Engineer: The target is a bacterial antitoxin Xre/MbcA/ParS-like toxin-binding domain-containing protein, possibly just one domain of it: MSTLTEILSTDKIPAGEVSVFIKEIIQNTGVTEKTLAQAIGMSESQLHRMISKKSGNYRKHTVRPLERIAILVEEARKTLTAKGAKKWLNTPNPYLHDVAPILCLRSDKELEKVLSILASIKYGFPA

The starting binder is a 126-residue nanobody: QVQLQESGGGLVQAGGSLRLSCAASGGIDNLNAMAWFRQAPGKAREFAAGIRLFDDSTDYEDSVKGRFTISRDNAKNTMYLQMNSLKPEDTAVYYCAARGLLRLGTLSDEASYDYWGKGTQVTVSS

Co-folded model of the target and the binder:
């Protein structure tokens, strides 16, 4: 028995999985589709297509911006509670030049910066 | 901390049925999927069935499709695996697994599961 299917699917994510993932992100962040599209660098039309598409696949790099949001949301919920995370993610932050944290995830490097700001709350610093 | 406890395993003759249960406790509001994996002695653990908690969508390994049905209680604390038309090849330790919210991956992706039960033995005699 070979692992051919497993190897080929590691870089391909079924579109139905991405659709559910996006819906779950919206539910746990409270963002509008407009704000989410902005956060991940897509048009609203592109995002609508990703939400509605049930067949086919996406490459991992296409979904990476969504994964960055998910990583931040998970860490924020651990640090602040579910309600606190929603508020913090959507509130302009002075340490991010008065931009909401959810809009500051353009790259893995930006994610690391936002995570460090979140971590400073854990150790008693305002962020 | 999510904890998973399997039950319902045992010895059954080929062609028979068993129903496995997986009770989940602790932080269960933060789960997006649950699944059953199985491992025969000396072999790799493999996916059997999974259910996505967001919409109750399911997936099955081809060898069990049509014979196994995964479901969950409306109270959302217990997952079940109804196993019908059992074959000696179904003999294995069956593990309940669960994964947290905001995890991307198919239901069959073993690496995506964060929480695991201790397993329950199913033995199908010929």
């Amino acid at each position: 028995m070979s692992t051919l299917t497993e190897i080929l699917s590691t870089d391909k994510i079924p579109a139905g999985e991405v659709s559910v993932f996006i819906k779950e992100i919206i539910q746990n962040t409270g963002v509008t589709e407009k704000t989410l599209a902005q956060a991940i660098g897509m048009s609203e039309s592109q995002l609508h297509r990703m939400i509605s598409k049930k067949s086919g696949n996406y490459r991992k790099h296409t979904v990476r911006p969504l994964e960055r949001i998910a990583i931040l949301v998970e860490e924020a919920r651990k640090t602040l509670t579910a309600k606190g995370a929603k508020k913090w993610l959507n509130t302009p932050n002075p340490y991010l030049h008065d931009v909401a944290p959810i809009l500051c995830l353009r790259s893995d490097k930006e994610l690391e910066k936002v995570l460090s700001i979140l971590a400073s709350i854990k150790y008693g610093f305002p962020a | 901390q999510v904890q998973l406890q399997e039950s319902g395993g045992g010895l059954v003759q080929a062609g028979g049925s068993l129903r496995l249960s997986c009770a989940a406790s602790g932080g269960i509001d933060n789960l997006n999927a649950m699944a059953w994996f199985r491992q025969a002695p000396g072999k790799a653990r493999e996916f059997a069935a999974g259910i996505r908690l967001f919409d109750d969508s399911t997936d099955y390994e081809d060898s069990v499709k049509g014979r196994f049905t995964i479901s969950r209680d409306n109270a959302k604390n217990t997952m079940y695996l109804q196993m019908n038309s059992l074959k000696p090849e179904d003999t294995a330790v069956y593990y309940c697994a669960a994964r947290g919210l905001l995890r991307l991956g198919t239901l069959s992706d073993e690496a995506s599961y964060d929480y695991w039960g201790k397993g329950t033995q199913v033995t199908v005699s010929s």

Where does it sit?

Analyst: On a mostly helical site, formed by target residues from E17 to N28 and from V63 to R77, plus I13 in a loop. In the binder's CDR1, N30 and N32 hydrogen-bond to target R77 and E24, respectively. CDR2 reaches the target through R52 and F54, and CDR3 through L101, L102, L104 and T106. Numbering is sequential along each chain and follows no antibody scheme. All structures and binding effects here come from computer prediction, not measurement.

Engineer: The first trial is T106P, in the binder's CDR3. What happens?

Analyst: Predicted binding is essentially unchanged, so the starting design remains the running best. The threonine rests against target E17, while proline only grazes it. Neither that contact nor the threonine hydroxyl seems to contribute much.

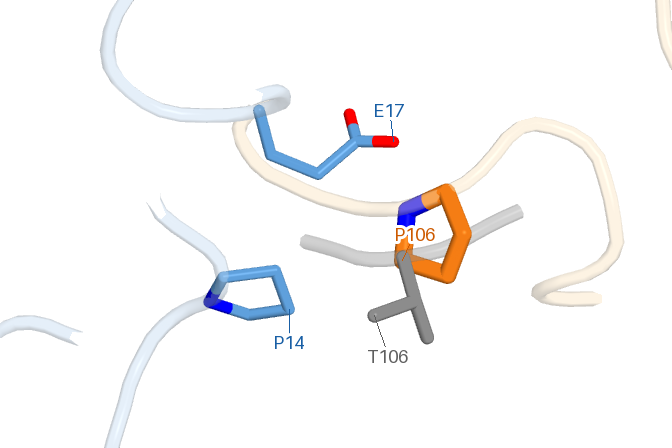
T106P beside target P14 and E17, with the old side chain in gray, the new one in orange and target residues in blue. These views use one predicted model apiece and draw its polar contacts as dashes; the discussion ignores those that don't recur across predictions.

Engineer: What about R52G, in CDR2?

Analyst: Predicted binding is greatly reduced. The arginine forms a salt bridge with target E17 and lies against V20. Glycine offers neither a charge nor a side chain to pack, and the variant cannot be placed reliably on the target. Both roles may matter, since this replacement removes them together.

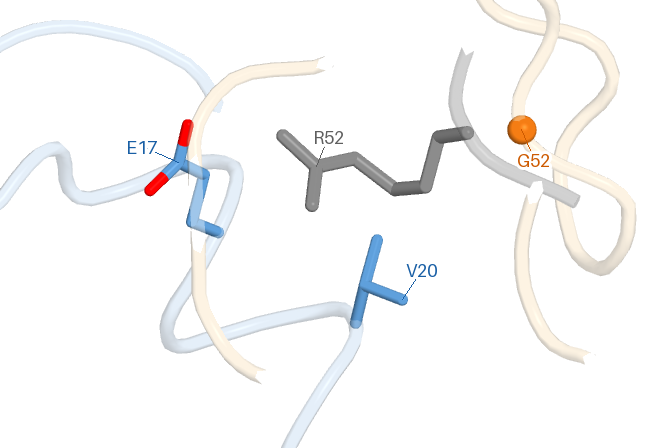
R52G with target E17 and V20.

Engineer: And L104I, in CDR3?

Analyst: It sharply reduces predicted binding. The leucine sits in a largely hydrophobic pocket made by target I13, E17, F21 and V63, and with isoleucine no dependable binding arrangement emerges. The two side chains are equally large and both nonpolar, but isoleucine branches closer to the backbone, which suggests that shape matters here.

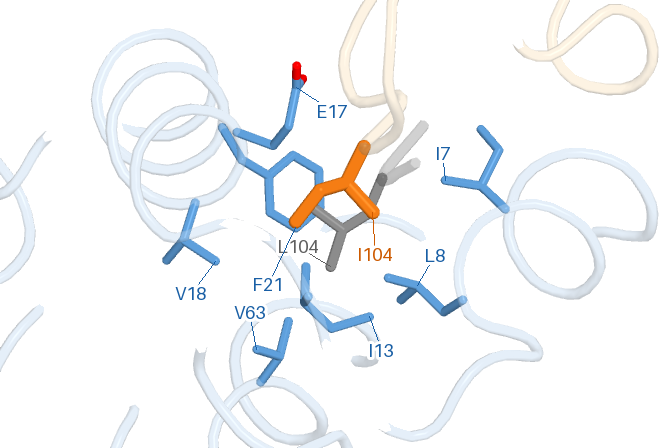
L104I among target residues including I13, V18, F21 and V63.

Engineer: How does L104R fare at the same position?

Analyst: Predicted binding is much reduced. The complex is too uncertain to assign contacts to the arginine. A long, charged side chain is probably a poor substitute for leucine against target I13, F21 and V63, even with the acidic E17 nearby.

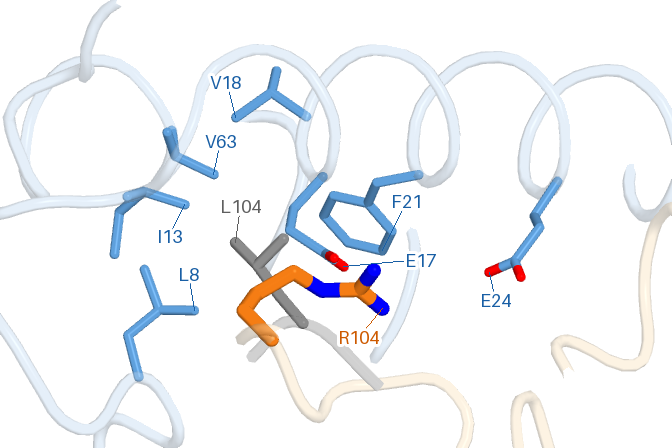
L104R with nearby target residues including I13, E17, F21 and E24.

Engineer: Over in CDR1, what does N30Q do?

Analyst: It leaves predicted binding about the same and is not kept. The asparagine hydrogen-bonds to target R77, whereas glutamine, with the same amide on a longer arm, makes only faint contact. That particular bond appears dispensable.

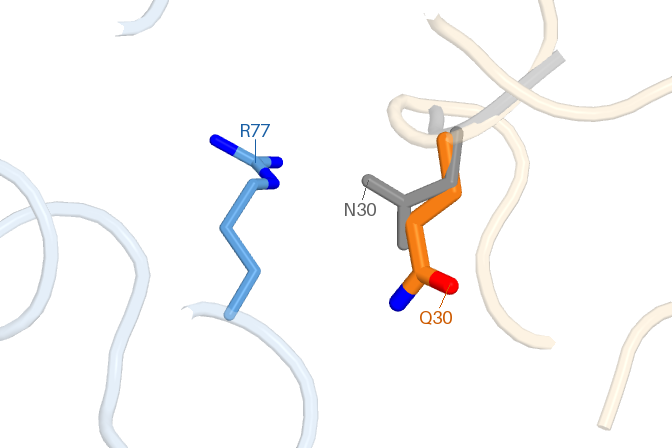
N30Q next to target R77.

Engineer: Back in CDR3, what comes of L104E?

Analyst: A large reduction in predicted binding. Leucine's packing against target I13, F21 and V63 gives way to a complex with no trustworthy placement. Burying a carboxylate means stripping away its water, and target E17 may repel it as well.

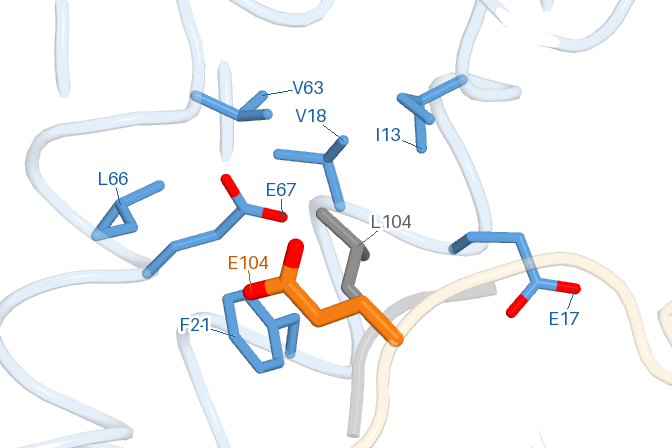
L104E laid onto the earlier design's pose, with target residues including E17, F21, V63 and E67.

Engineer: And L101M, in the same loop?

Analyst: Predicted binding is effectively unchanged, and the starting design is still the running best. The leucine lies against target N28 and R77, and methionine keeps only the R77 contact. Packing against N28 from this position therefore looks unimportant.

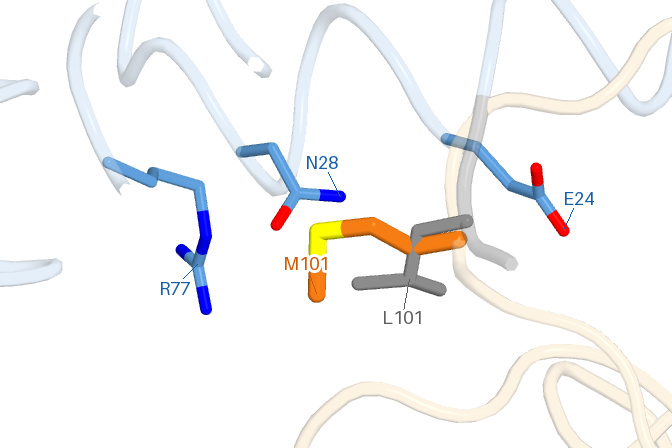
L101M with target E24, N28 and R77.

Engineer: What does R103Y do, also in CDR3?

Analyst: Predicted binding is improved, and this becomes the running best. The arginine only brushes target F21, and the tyrosine only brushes F21 and E24, so direct contacts hardly explain the gain. Elsewhere, binder N30 gains a backbone hydrogen bond to target R77 and binder L102 settles against target N28, while binder N32 loses its hydrogen bond to target E24. The tyrosine may act indirectly, by changing how the loops sit.

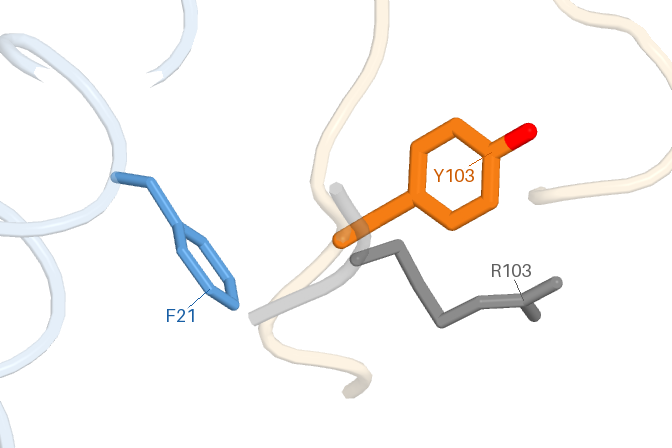
R103Y beside target F21.

Engineer: With Y103 carried forward, what about L31E in CDR1?

Analyst: That greatly reduces predicted binding. The leucine has only marginal contact with target R77, yet the glutamate variant has no reliable docking position. The contacts don't account for this. Perhaps the leucine supports the shape of its own loop.

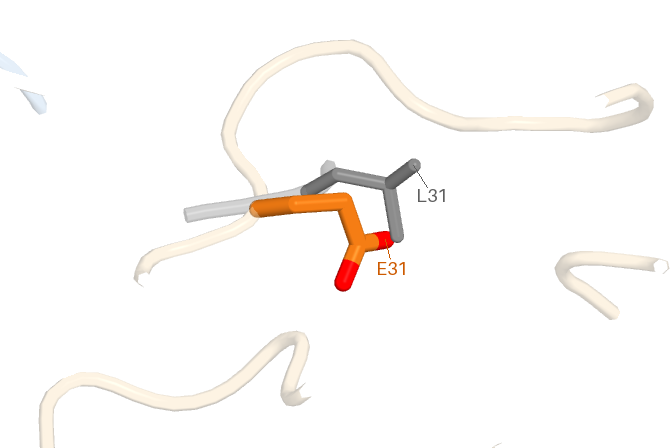
L31E, with no target residue close enough to be drawn.

Engineer: How does G105L fare, in CDR3?

Analyst: Predicted binding is sharply reduced. The glycine just skims target E17, and with leucine the binder's placement becomes uncertain. Glycine takes little room and allows backbone angles that other residues resist, and either property could help seat the neighboring binder L104.

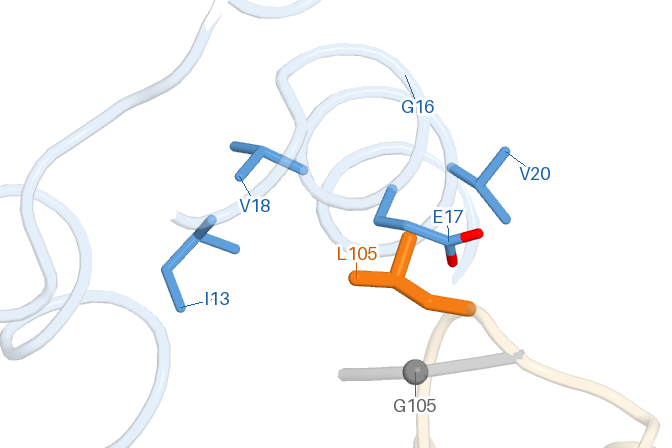
G105L laid onto the earlier design's pose, near target I13, G16, E17, V18 and V20.

Engineer: What is the result of L102F, in that loop too?

Analyst: Predicted binding is reduced, so leucine stays. It nestles among target E24, I25, N28, A70 and V73. Phenylalanine keeps those neighbors and adds contact with F21 and a backbone hydrogen bond to E24. Binder N32 also regains its bond to target E24, but binder N30 loses its backbone bond to target R77, and binder F54 stops packing against target E24. The larger ring may fit between the helices only by shifting the surrounding interface, so added contacts need not mean a better fit.

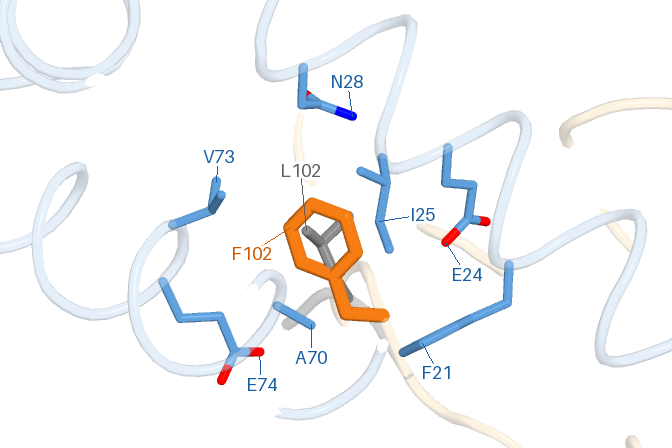
L102F among target residues including F21, E24, I25, A70 and V73.

Engineer: And L101R, next door?

Analyst: Predicted binding is greatly improved, and R101 joins Y103 in the running best. Just before this replacement, the leucine rests against target E74, whereas the arginine barely reaches it. A positive charge near that glutamate could be favorable, which would fit the lack of change with neutral methionine. No salt bridge is predicted, however, and the contacts alone don't explain so large a gain.

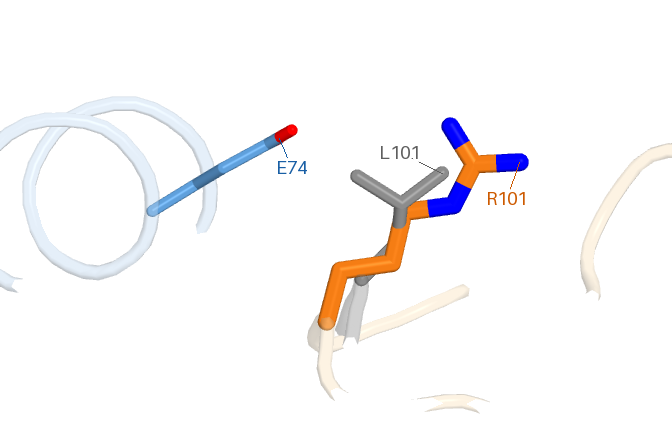
L101R beside target E74.

Engineer: On that design, what does F54V do in CDR2?

Analyst: It improves predicted binding and is carried forward too. The phenylalanine covers target V20, K23, E24 and Q27, and valine keeps all but V20. Binder D55 gains a salt bridge with target K23 and binder L102 a backbone hydrogen bond to target E74, while binder R52 loses a salt bridge it had by then made with target E24. The smaller side chain plausibly lets CDR2 settle so that the adjacent aspartate meets the lysine.

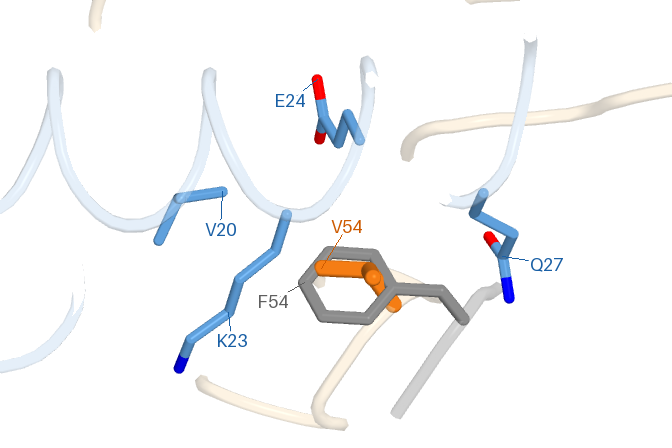
F54V with target V20, K23, E24 and Q27.

Engineer: What about N32Y, in CDR1?

Analyst: Here predicted binding is reduced. In the running best, the asparagine lies against target E24 and hydrogen-bonds to N28. Tyrosine retains both interactions, packs against N28 and adds a hydrogen bond to R77, but binder L102 loses its contact with target N28. The ring may be crowding a well-placed neighbor, at a cost the extra bond does not repay.

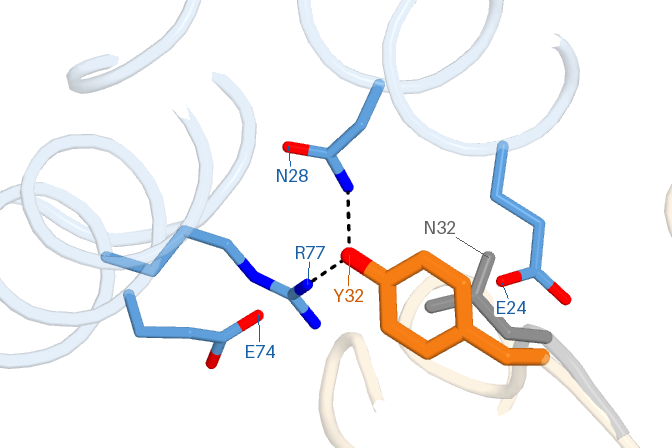
N32Y with target E24, N28, E74 and R77.

Engineer: How does L104N do, in CDR3?

Analyst: Predicted binding is greatly reduced. The leucine now contacts target V18 as well as I13, E17, F21 and V63, while the asparagine variant yields no convincing complex. Asparagine roughly resembles leucine in outline but is polar, so the pocket seems to need nonpolar character as well as shape.

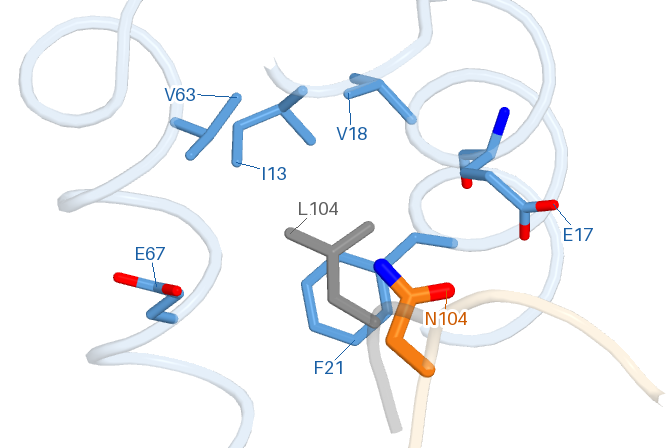
L104N laid onto the earlier design's pose, with target residues including I13, V18, F21 and V63.

Engineer: And L104Y?

Analyst: The reduction in predicted binding is large. Tyrosine still meets target I13, F21 and V63 and reaches L8, but it gives up leucine's contacts with E17 and V18. A long, flat ring apparently cannot fill the pocket the way leucine does.

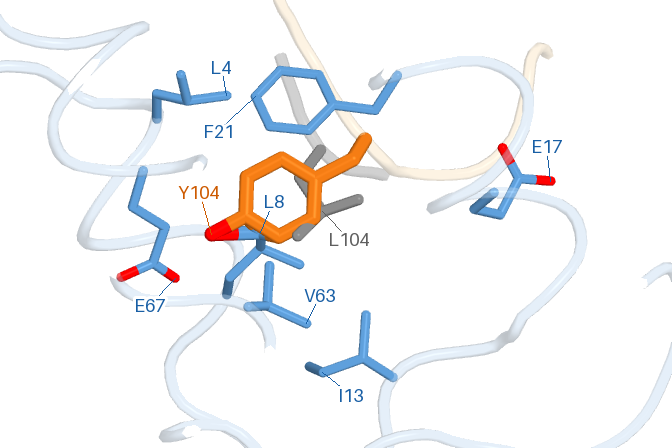
L104Y among target residues including L8, I13, F21 and V63.

Engineer: What happens with G105H, one residue along?

Analyst: Predicted binding is reduced, and the running best stands. Like glycine, histidine only grazes target E17, but binder L104 loses its packing against target V18. Together with the larger loss from G105L, this suggests that a bulky side chain here disturbs the neighboring leucine.

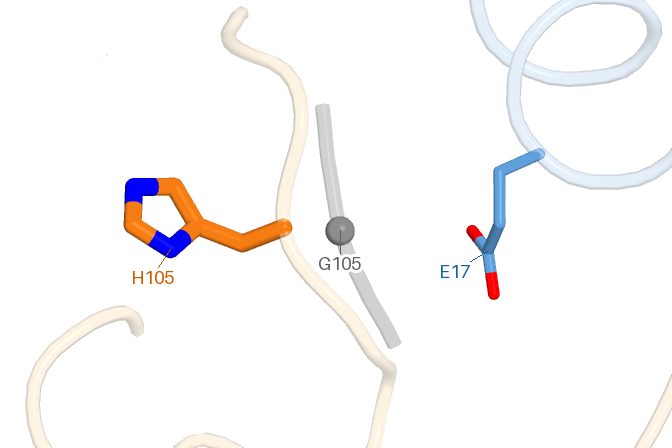
G105H beside target E17.

Engineer: Which design comes out best overall?

Analyst: The one carrying F54V, L101R and R103Y. Its predicted binding is greatly improved over the start, and its interface is modelled with confidence. In that structure, binder R101 does pack against target E74, and both N30 and the G100 backbone of the binder hydrogen-bond to target R77.

Its sequence is: QVQLQESGGGLVQAGGSLRLSCAASGGIDNLNAMAWFRQAPGKAREFAAGIRLVDDSTDYEDSVKGRFTISRDNAKNTMYLQMNSLKPEDTAVYYCAARGRLYLGTLSDEASYDYWGKGTQVTVSS

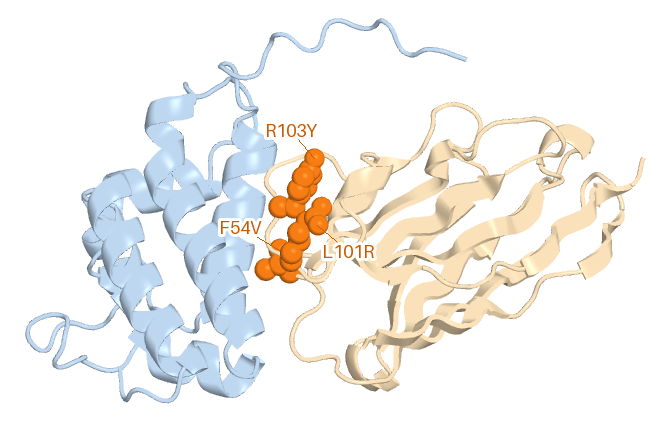
The whole final complex, with the target in pale blue, the binder in pale orange and the side chains that differ from the start as orange spheres.

Engineer: So what does this target want from a binder?

Analyst: The predictions favor two CDR3 leucines as the hydrophobic core. Binder L104 fills the pocket around target I13, V18, F21 and V63, where charged, polar and aromatic replacements, and even isoleucine, all fare far worse. Binder L102 lies against target I25, A70 and V73, and is preferred to phenylalanine.

Around that core, they favor complementary charges: binder R52 at target E17, binder D55 at target K23 and binder R101 near target E74, although the aspartate is never tested on its own. They also prefer valine to phenylalanine at binder position 54, and tyrosine to arginine at 103.

The changes they disfavor include stripping away the binder's R52 side chain, adding bulk at G105 or N32, and putting glutamate in place of L31. Binder positions 30 and 106 look more forgiving, on the evidence of one replacement each.